# Antibody substitutions at the surface of a SEC-C domain-containing protein

A glutamate at the end of a helix stands out in the binding site on the target, a SEC-C domain-containing protein from Eubacteriales. In the starting antibody Fv, heavy-chain loops gather around it, packing against it and offering hydrogen bonds. All structures and binding outcomes described here are computed rather than measured.

Target sequence: MSYYQDWTIKSENVENEQLYRAYVQRYYDLEKAAYDKILSEYPNNKELLVGTAKEMADKFGFPYSEMEVFVGFLDGIKNSLNNTLVVDEIVDDTPIELDIDYKKLYLNMLDAKADWLYKLSSWNQVFDQETMDSLKQEFRQSNMAHSDKVGRNDPCPCGSGKKYKKCCINK

Starting design: VH: QVQLKQSGPGLVQPSQSLSITCTVSGFFFTIQGVHWVRQSPGKGLEWLGVIAKGGKTYYNTPFTSRLSINKDNSKSQVFFKMNSLQSNDTAIYYCARTVFGLLGGFDYWGQGTLVTVSA VL: DILLTQSPVILSVSPGERVSFSCRASQSIDNFLHWYQQRTNGSPRLLIKYATELESGIPSRFSGSGSGTDFTLSINSVESEDIADYYCQQSLRLPYTFGAGTKLELK

Backbone model:
């Protein structure tokens, strides 16, 4: 059984809801720590992002007994890379490079509503506040329906303290 | 980058099959499931089933014999198919997504597909 | 299956009043209860997750309380945009179940 197959079985089996919730929580704790490390070391994280699967898992803080959880993490980030990962075939000595598109990663975290990830303070190592505000606005605009709702609601100033896209259109 | 976008026919003849496609933006970035829920005046909101990223499905018991949920991860699409529709299957059908595993609240909902089973 | 019973069926209140919605589960569901708002012709909108957690982007006038079998959604000062149906949903285990809803009206 490959790591990816093992991950799929464990992360999709809800027959014992207590065990399932504990497994999923463990994954998110490890995922958050891995992303925090990657972002905190930017732009000097290049050695972190290249290596064998076993070496990379160790560097990211995934215990060897949880290599399937590490492959689950890779499956999550793969669509935010400029290169291709084939997660189905990963074994301990598989060479891996994470060529991260950081704008795409941030937008994907917003799209997933992964607030434990996109609110990491370590994002400030990668983007300044103006860039992060621009990306949030880009995300809101792309999520406004290409709808029959024409006109003035787009420039409606929403209340201070929240995204301006929280006005009447999204209710 | 629409979160969940539904397509499919709205008018169905009795005993025919219903097919709805749900296109999910940012498909399966983290652990999540795509669920199907319908809403009718007689039964309110009714959970139908879920498909996970790896293809595992769970169906609500009354629908196990006539419901099939499939996916194409490369197209970010989930396919809902229900056979042998009758008038009491008239409802609005939604796809919806969980964020934190397969068990949770639905943070995003499709726009809904009104399905009318004509007599 | 876990039954969720919502009461009352209809709430009629004046703007600015505090209102509470009740949801009771047939067995303990700990905090695995979520609240939704549905306006006419709209999809359900997540308001409160895990009984008490306000979803991002939801106004702070909404709050949730309770655990186990008895749950409450509250709006501390009702606004005209809050006219909608409100549903509770349990996520302790499949199959998921919903309450029958409570309709909020102004007047």
């Amino acid at each position: 059984m490959s790591y990816y197959q093992d991950w799929t079985i464990k992360s999709e089996n809800v027959e014992n809801e207590q065990l399932y919730r504990a497994y999923v929580q463990r994954y998110y704790d490890l995922e958050k720590a891995a992303y925090d490390k990657i972002l905190s070391e930017y732009p000097n994280n290049k050695e972190l992002l290249v290596g064998t699967a076993k070496e990379m898992a160790d560097k990211f803080g995934f215990p060897y007994s949880e290599m399937e959880v590490f492959v689950g993490f890779l499956d999550g980030i793969k669509n935010s890379l400029n290169n291709t990962l084939v997660v189905d075939e990963i074994v301990d000595d598989t060479p891996i490079e994470l060529d991260i598109d950081y704008k795409k990663l941030y937008l994907n975290m917003l799209d997933a509503k992964a607030d434990w990830l996109y609110k990491l303070s370590s994002w400030n190592q990668v983007f300044d506040q103006e860039t992060m505000d621009s990306l949030k606005q880009e995300f809101r605009q792309s999520n406004m329906a290409h709808s029959d709702k024409v006109g003035r609601n787009d420039p409606c100033p929403c209340g201070s303290g929240k995204k301006y896209k929280k006005c009447c259109i999204n209710k | 980058q629409v979160q969940l976008k539904q397509s499919g026919p709205g008018l169905v003849q009795p005993s025919q099959s219903l097919s709805i496609t749900c296109t999910v933006s940012g498909f399966f970035f983290t652990i999540q499931g795509v669920h199907w829920v319908r809403q009718s005046p007689g039964k309110g909101l009714e959970w139908l089933g879920v498909i996970a990223k790896g293809g595992k499905t769970y169906y609500n018991t009354p629908f196990t014999s006539r419901l099939s949920i499939n996916k194409d991860n490369s197209k970010s699409q989930v396919f809902f198919k229900m056979n042998s529709l009758q008038s009491n299957d008239t409802a609005i059908y939604y796809c919806a997504r969980t964020v934190f595993g397969l068990l949770g609240g639905f943070d995003y909902w499709g726009q809904g597909t009104l399905v009318t089973v004509s007599a | 299956d876990i039954l969720l019973t919502q009461s009352p069926v209809i709430l009629s209140v004046s703007p600015g009043e505090r209102v509470s919605f009740s949801c009771r589960a047939s067995q303990s569901i700990d905090n695995f209860l979520h609240w939704y708002q549905q306006r006419t012709n709209g999809s359900p909108r997540l308001l409160i997750k895990y009984a008490t957690e306000l979803e991002s982007g939801i106004p702070s006038r909404f709050s949730g309380s309770g655990s186990g079998t008895d749950f409450t959604l509250s709006i501390n000062s009702v606004e005209s945009e809050d006219i909608a149906d409100y549903y509770c949903q349990q996520s302790l285990r499949l199959p998921y179940t919903f309450g029958a809803g409570t309709k909020l009206e102004l007047k």

Residues are numbered sequentially along each chain, not by an antibody numbering scheme. Each trial modifies the working design, meaning the best design so far, and is compared with it.

## Heavy-chain loops around target E12 and Y28

Trial 1 tests the heavy-chain mutant K56G, and predicted target binding is greatly diminished. In the starting design, this CDR-H2 lysine lies against target E12 and hydrogen-bonds to it through the backbone. The variant cannot be placed reliably on the target, so its contacts are unknown. Glycine removes the packing surface and makes the backbone more flexible, either of which could weaken the hold on the glutamate.

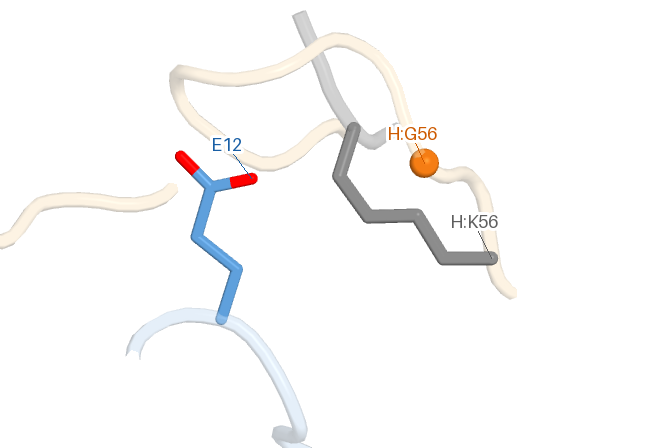
Heavy-chain K56G beside target E12, with the old side chain in gray, the new residue in orange and the target in blue. Throughout, dashed lines are the polar contacts of just the one model drawn; a bond that most other predictions lack is treated as absent in the text.

Trial 2 sets heavy-chain F100S against the working design, and the predicted advantage goes to the working design. The CDR-H3 phenylalanine spreads across target V24, Q25, Y28 and W116, whereas serine reaches only Y28. Hydrogen bonds from heavy-chain Q3 to target N143 and from the heavy-chain I31 backbone to target Y28 also disappear. A small polar side chain probably covers too little of this largely hydrophobic patch.

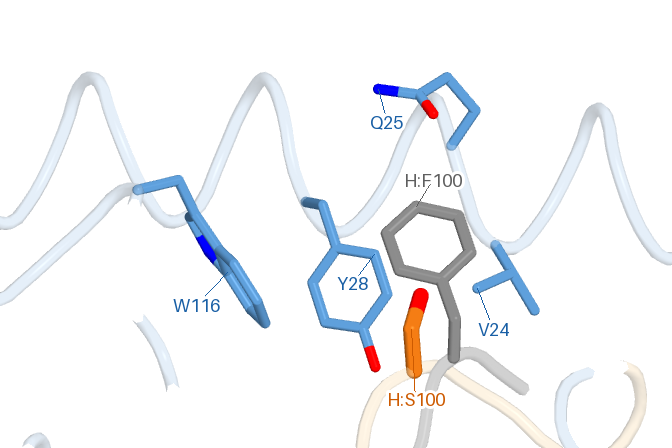
Heavy-chain F100S with target V24, Q25, Y28 and W116.

Trial 3 evaluates heavy-chain F28S/G54H, and the result is a tighter predicted binder than the working design. In CDR-H1, F28 has no consistent contact, and its serine replacement only grazes target D75, G76 and N79. In CDR-H2, histidine keeps the glycine's backbone hydrogen bond to target E12, adds hydrogen bonds to target Y4 and D75, and packs against Y4, T8 and E12.

The antibody also repositions. New hydrogen bonds link heavy-chain S25 to target D111, heavy-chain Q32 to the target A112 backbone, and the heavy-chain K53 backbone to target E12. Heavy-chain V99 and D107 lose their backbone bonds to target Y28 and K113, respectively, and heavy-chain F100 leaves target V24. A ring that can both pack and hydrogen-bond plausibly suits the partly polar surface near target Y4, but neither substitution is tested alone. Both are carried forward.

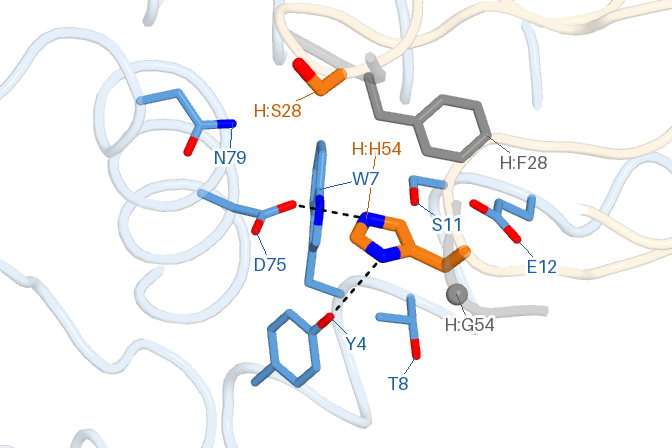
Heavy-chain F28S/G54H with target Y4, W7, T8, S11, E12, D75 and N79.

Trial 4 makes the heavy-chain mutant K56G in this updated design; computed binding is sharply diminished. The lysine's packing and backbone hydrogen bond give way to a faint contact with target E12. As the antibody shifts, heavy-chain F100 regains target V24, and light-chain F32 and Y50 meet target E17 and R21, respectively. However, heavy-chain I31, Q32 and Y58 lose hydrogen bonds to target Y28, A112 and V14, in that order. The same outcome in both backgrounds suggests that the lysine helps seat CDR-H2, although it does not show that the charge is needed.

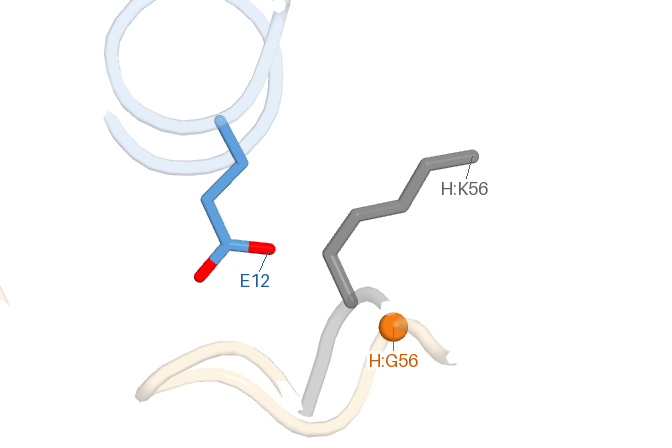
Heavy-chain K56G next to target E12.

Trial 5 compares heavy-chain F100G with the working design, which holds a large predicted advantage. Here the phenylalanine rests on target Y28 and W116, while the glycine variant yields no dependable arrangement of the complex. Together with the serine result, this suggests that the patch needs a substantial side chain. Extra flexibility in CDR-H3 may add to the cost.

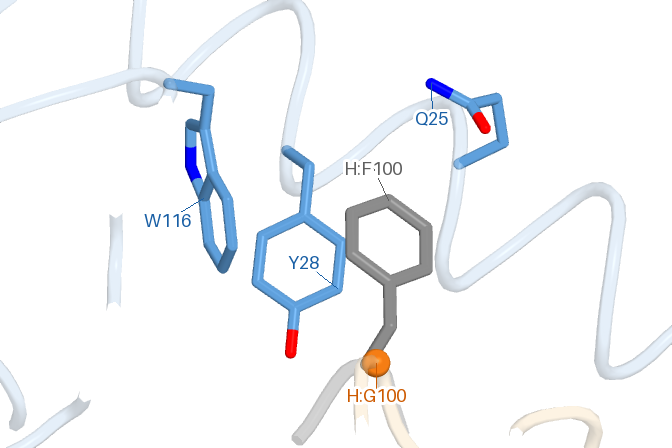
Heavy-chain F100G, overlaid on the earlier design's pose, with target Q25, Y28 and W116.

In trial 6 it is heavy-chain G101K that is evaluated, and the variant is expected to bind far more loosely than the working design. The glycine backbone hydrogen-bonds to target Y28, but with lysine the binding geometry is too uncertain to assign contacts. The loop approaches the target helix closely here, so a long, charged side chain may have no room or may disturb a backbone shape that glycine allows.

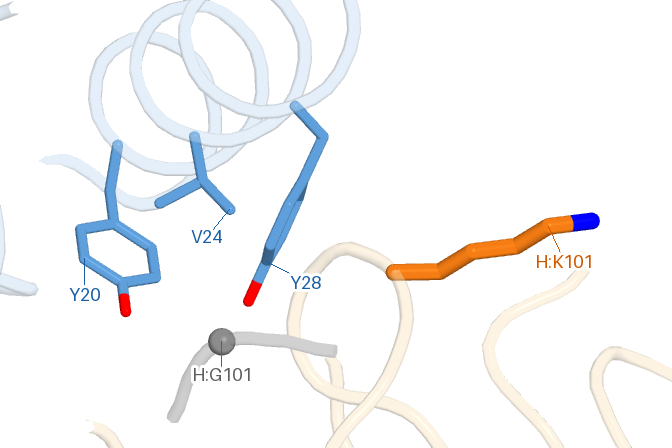
Heavy-chain G101K, overlaid on the earlier design's pose, with target Y20, V24 and Y28.

Trial 7 tests the heavy-chain mutant V99F, and modelled target binding is enhanced. Valine packs against target K113 and W116, yet phenylalanine merely brushes target Y28, so its own contacts do not explain the gain. In the shifted complex, heavy-chain R97 hydrogen-bonds to the target A112 backbone, heavy-chain F100 trades target W116 for R21 and V24, and light-chain L94 leaves target V14. The larger residue may act indirectly by repositioning its CDR-H3 neighbours. V99F joins the working design.

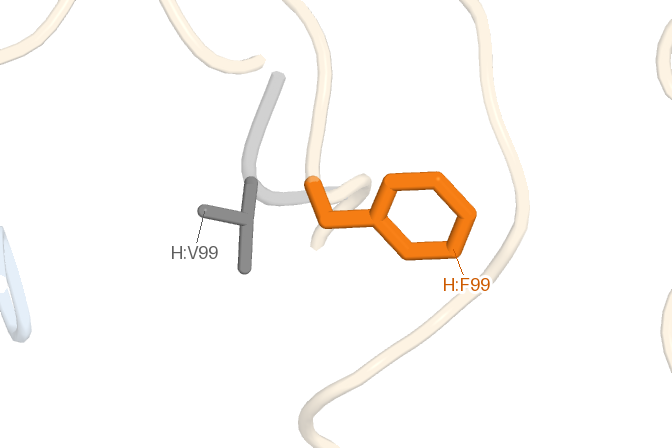
Heavy-chain V99F, with the earlier binder overlaid on the new pose and no target residue close enough to draw.

Trial 8 weighs heavy-chain A52G/F100L against the working design, and the prediction strongly favors the working design. The alanine packs against target E12, whereas glycine makes no lasting contact. The phenylalanine covers target R21, V24, Q25 and Y28, whereas leucine sits against target L19 in a displaced complex. Heavy-chain F29 also loses target L117, heavy-chain I31 loses target V24, and heavy-chain H54 loses its hydrogen bond to target D75. Branched leucine may be a poor stand-in for a flat ring, although this trial cannot separate the substitutions.

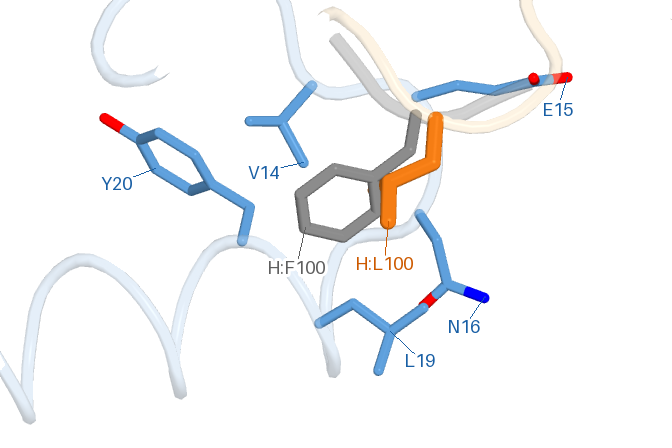
Heavy-chain F100L, with the earlier binder overlaid on the new pose, near target V14, E15, N16, L19 and Y20.

## CDR-L3 and the contacts near target D75 and A112

Trial 9 evaluates heavy-chain K53Y with light-chain R93H, giving a looser predicted binder than the working design. Each substitution removes a salt bridge, the lysine's with target D75 and the arginine's with target E17. Tyrosine only skims target E12, and histidine makes marginal contact with target E17 and R21. The antibody moves, bringing heavy-chain I31 against target S11 and breaking the bond between heavy-chain H54 and target D75. Lost charge pairing is a plausible cause, but the share of each position is unresolved.

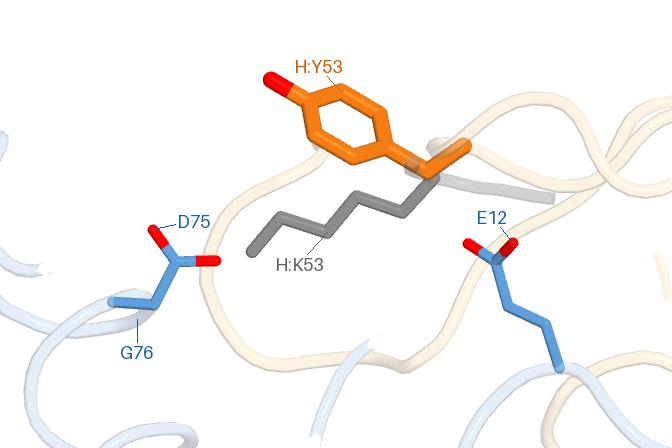
Heavy-chain K53Y with target E12, D75 and G76.

Trial 10 examines the light-chain mutant Y96S; predicted binding is greatly diminished. This CDR-L3 tyrosine has no persistent contact with the target, and the variant has no reliable bound model, so contacts offer no explanation. Residues at this position often pack between the heavy and light chains, and the ring may support the loops that do reach the target.

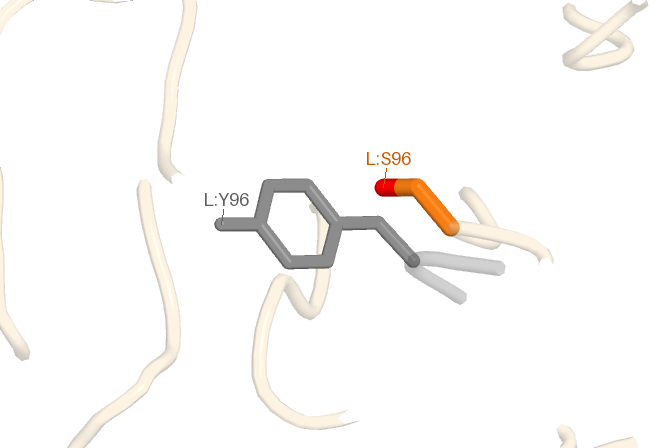
Light-chain Y96S, with no target residue near enough to be shown.

Trial 11 sets heavy-chain G26L/R97L against the working design, and the computed advantage lies heavily with the working design. The glycine backbone hydrogen-bonds to target D111, while the arginine bonds to the target A112 backbone and lies against K113. Neither leucine keeps a stable contact. The antibody resettles with heavy-chain Q1 against target D111, S142 and H146, while heavy-chain F100 loses target R21 and V24 and heavy-chain H54 loses its bond to target D75. Nonpolar side chains seem ill suited to this hydrogen-bonded helix end, though either substitution could dominate.

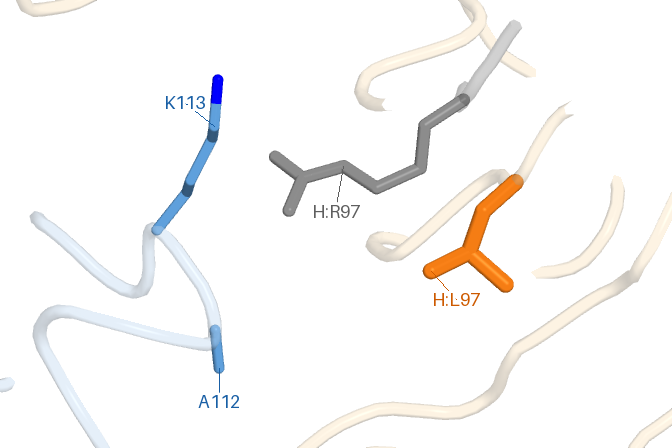
Heavy-chain R97L with target A112 and K113.

In trial 12 it is heavy-chain A52G with light-chain R93S that is evaluated, and the variant is predicted to bind more tightly than the working design. The alanine's packing on target E12 and the arginine's salt bridge with target E17 both dwindle to slight contacts. The complex adjusts, and the heavy-chain G55 backbone gains a hydrogen bond to target E12, while heavy-chain H54 gives up its bond to target D75.

Removing a methyl group may let CDR-H2 fit more closely around the glutamate, but the benefit belongs to the pair, and both substitutions are kept. Because these positions tolerate change here, heavy-chain F100L and K53Y become the likelier causes of the losses in trials 8 and 9.

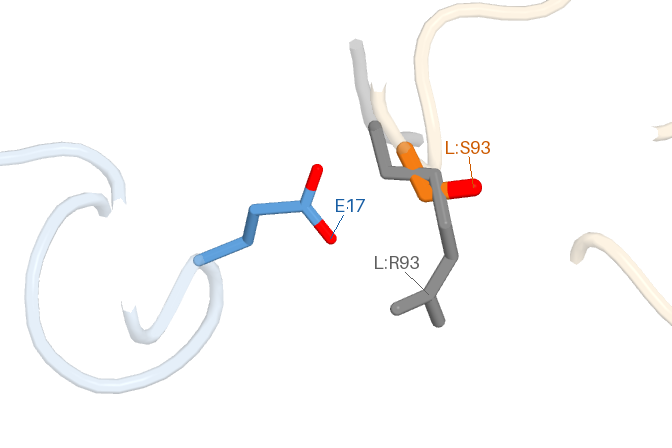
Light-chain R93S beside target E17.

Trial 13 tests a mutant combining heavy-chain F29Y and light-chain S93N; expected binding is severely diminished. The phenylalanine occupies a mostly nonpolar pocket formed by target G76, L105, N108, M109, A112 and L117, whereas the serine scarcely reaches target E17. No trustworthy placement emerges for the variant. Burying a tyrosine hydroxyl in that pocket could cause crowding or leave a polar group unpaired, although a contribution from the asparagine cannot be excluded.

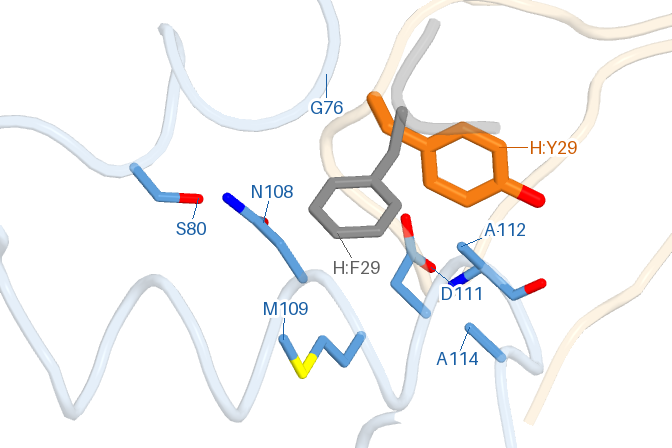
Heavy-chain F29Y, overlaid on the earlier design's pose, with target G76, S80, N108, M109, D111, A112 and A114.

Trial 14 compares heavy-chain R97N with the working design, and the working design has the predicted advantage. Arginine hydrogen-bonds to the target A112 backbone, but asparagine forms no sustained contact. Heavy-chain S25 also loses its packing against target D111, and heavy-chain Q32 its hydrogen bond to target Y28. Asparagine can donate hydrogen bonds but is probably too short, while the leucine tried earlier has neither the reach nor a side-chain donor.

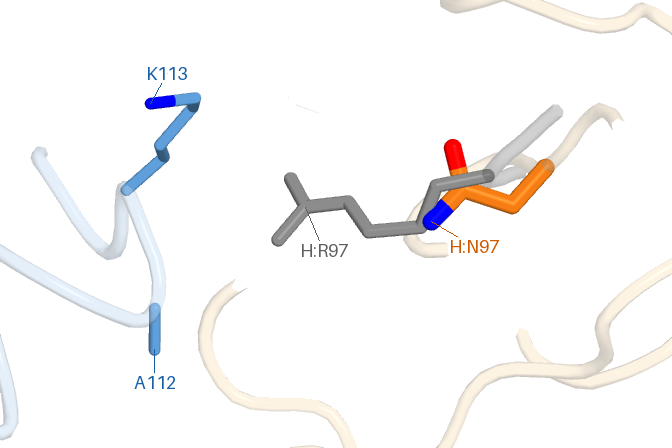
Heavy-chain R97N with target A112 and K113.

Trial 15 evaluates light-chain S93D, and the variant is modelled to bind about as tightly as the working design. Serine makes only glancing contact with target E17. Aspartate puts a like charge near that glutamate, and the light-chain L94 backbone loses its hydrogen bond to it. These changes look unfavorable and do not explain the tie, though solvent may screen the repulsion. The serine stays.

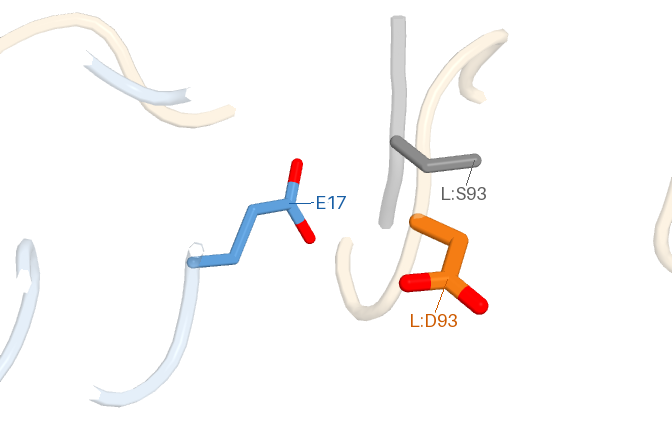
Light-chain S93D beside target E17.

## The assembled interface

The best design overall comes from trial 12 and carries heavy-chain F28S/A52G/G54H/V99F with light-chain R93S. It is predicted to bind far better than the starting design, and its interface is modelled with confidence.

Final design: VH: QVQLKQSGPGLVQPSQSLSITCTVSGFSFTIQGVHWVRQSPGKGLEWLGVIGKHGKTYYNTPFTSRLSINKDNSKSQVFFKMNSLQSNDTAIYYCARTFFGLLGGFDYWGQGTLVTVSA VL: DILLTQSPVILSVSPGERVSFSCRASQSIDNFLHWYQQRTNGSPRLLIKYATELESGIPSRFSGSGSGTDFTLSINSVESEDIADYYCQQSLSLPYTFGAGTKLELK

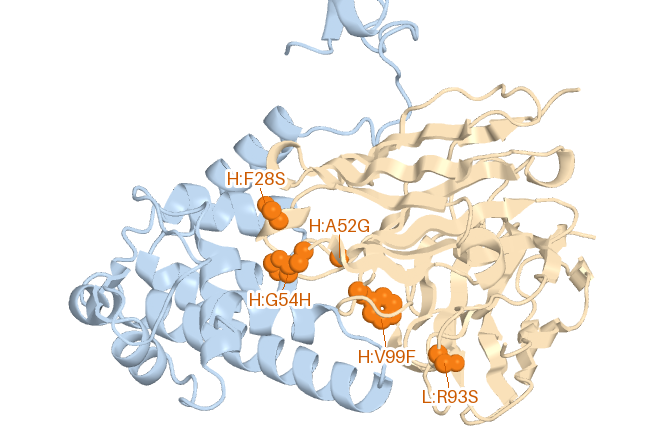
The whole final complex, with the target in pale blue, the antibody in pale orange and the side chains that differ from the start as orange spheres.

The predictions favor a binder that covers the target's hydrophobic surfaces with phenylalanine: heavy-chain F29 in the pocket around target L105, M109 and L117, and heavy-chain F100 along the helix bearing target V24 and Y28. Beside the latter, they prefer glycine at heavy-chain 101 and phenylalanine over valine at heavy-chain 99. Heavy-chain I31, Y58, L102 and L103 supply further packing, though no trial varies them.

Around target E12, the favored CDR-H2 offers backbone hydrogen bonds, with heavy-chain K56 packing against the glutamate and heavy-chain K53 pairing with target D75. Heavy-chain G52 and H54 fit this arrangement, although each enters alongside another substitution. At the target A112 backbone, the predictions favor a long hydrogen-bond donor, as heavy-chain R97 provides. Light-chain 93 is more permissive and needs no salt bridge to target E17.

The changes predicted to be worth avoiding are shrinking heavy-chain K56, R97 or F100, placing lysine at heavy-chain 101, and removing the ring of light-chain Y96 even though it has no steady hold on the target. On the weaker evidence of paired substitutions, tyrosine at heavy-chain 29 or 53 and leucine at heavy-chain 26 are also disfavored.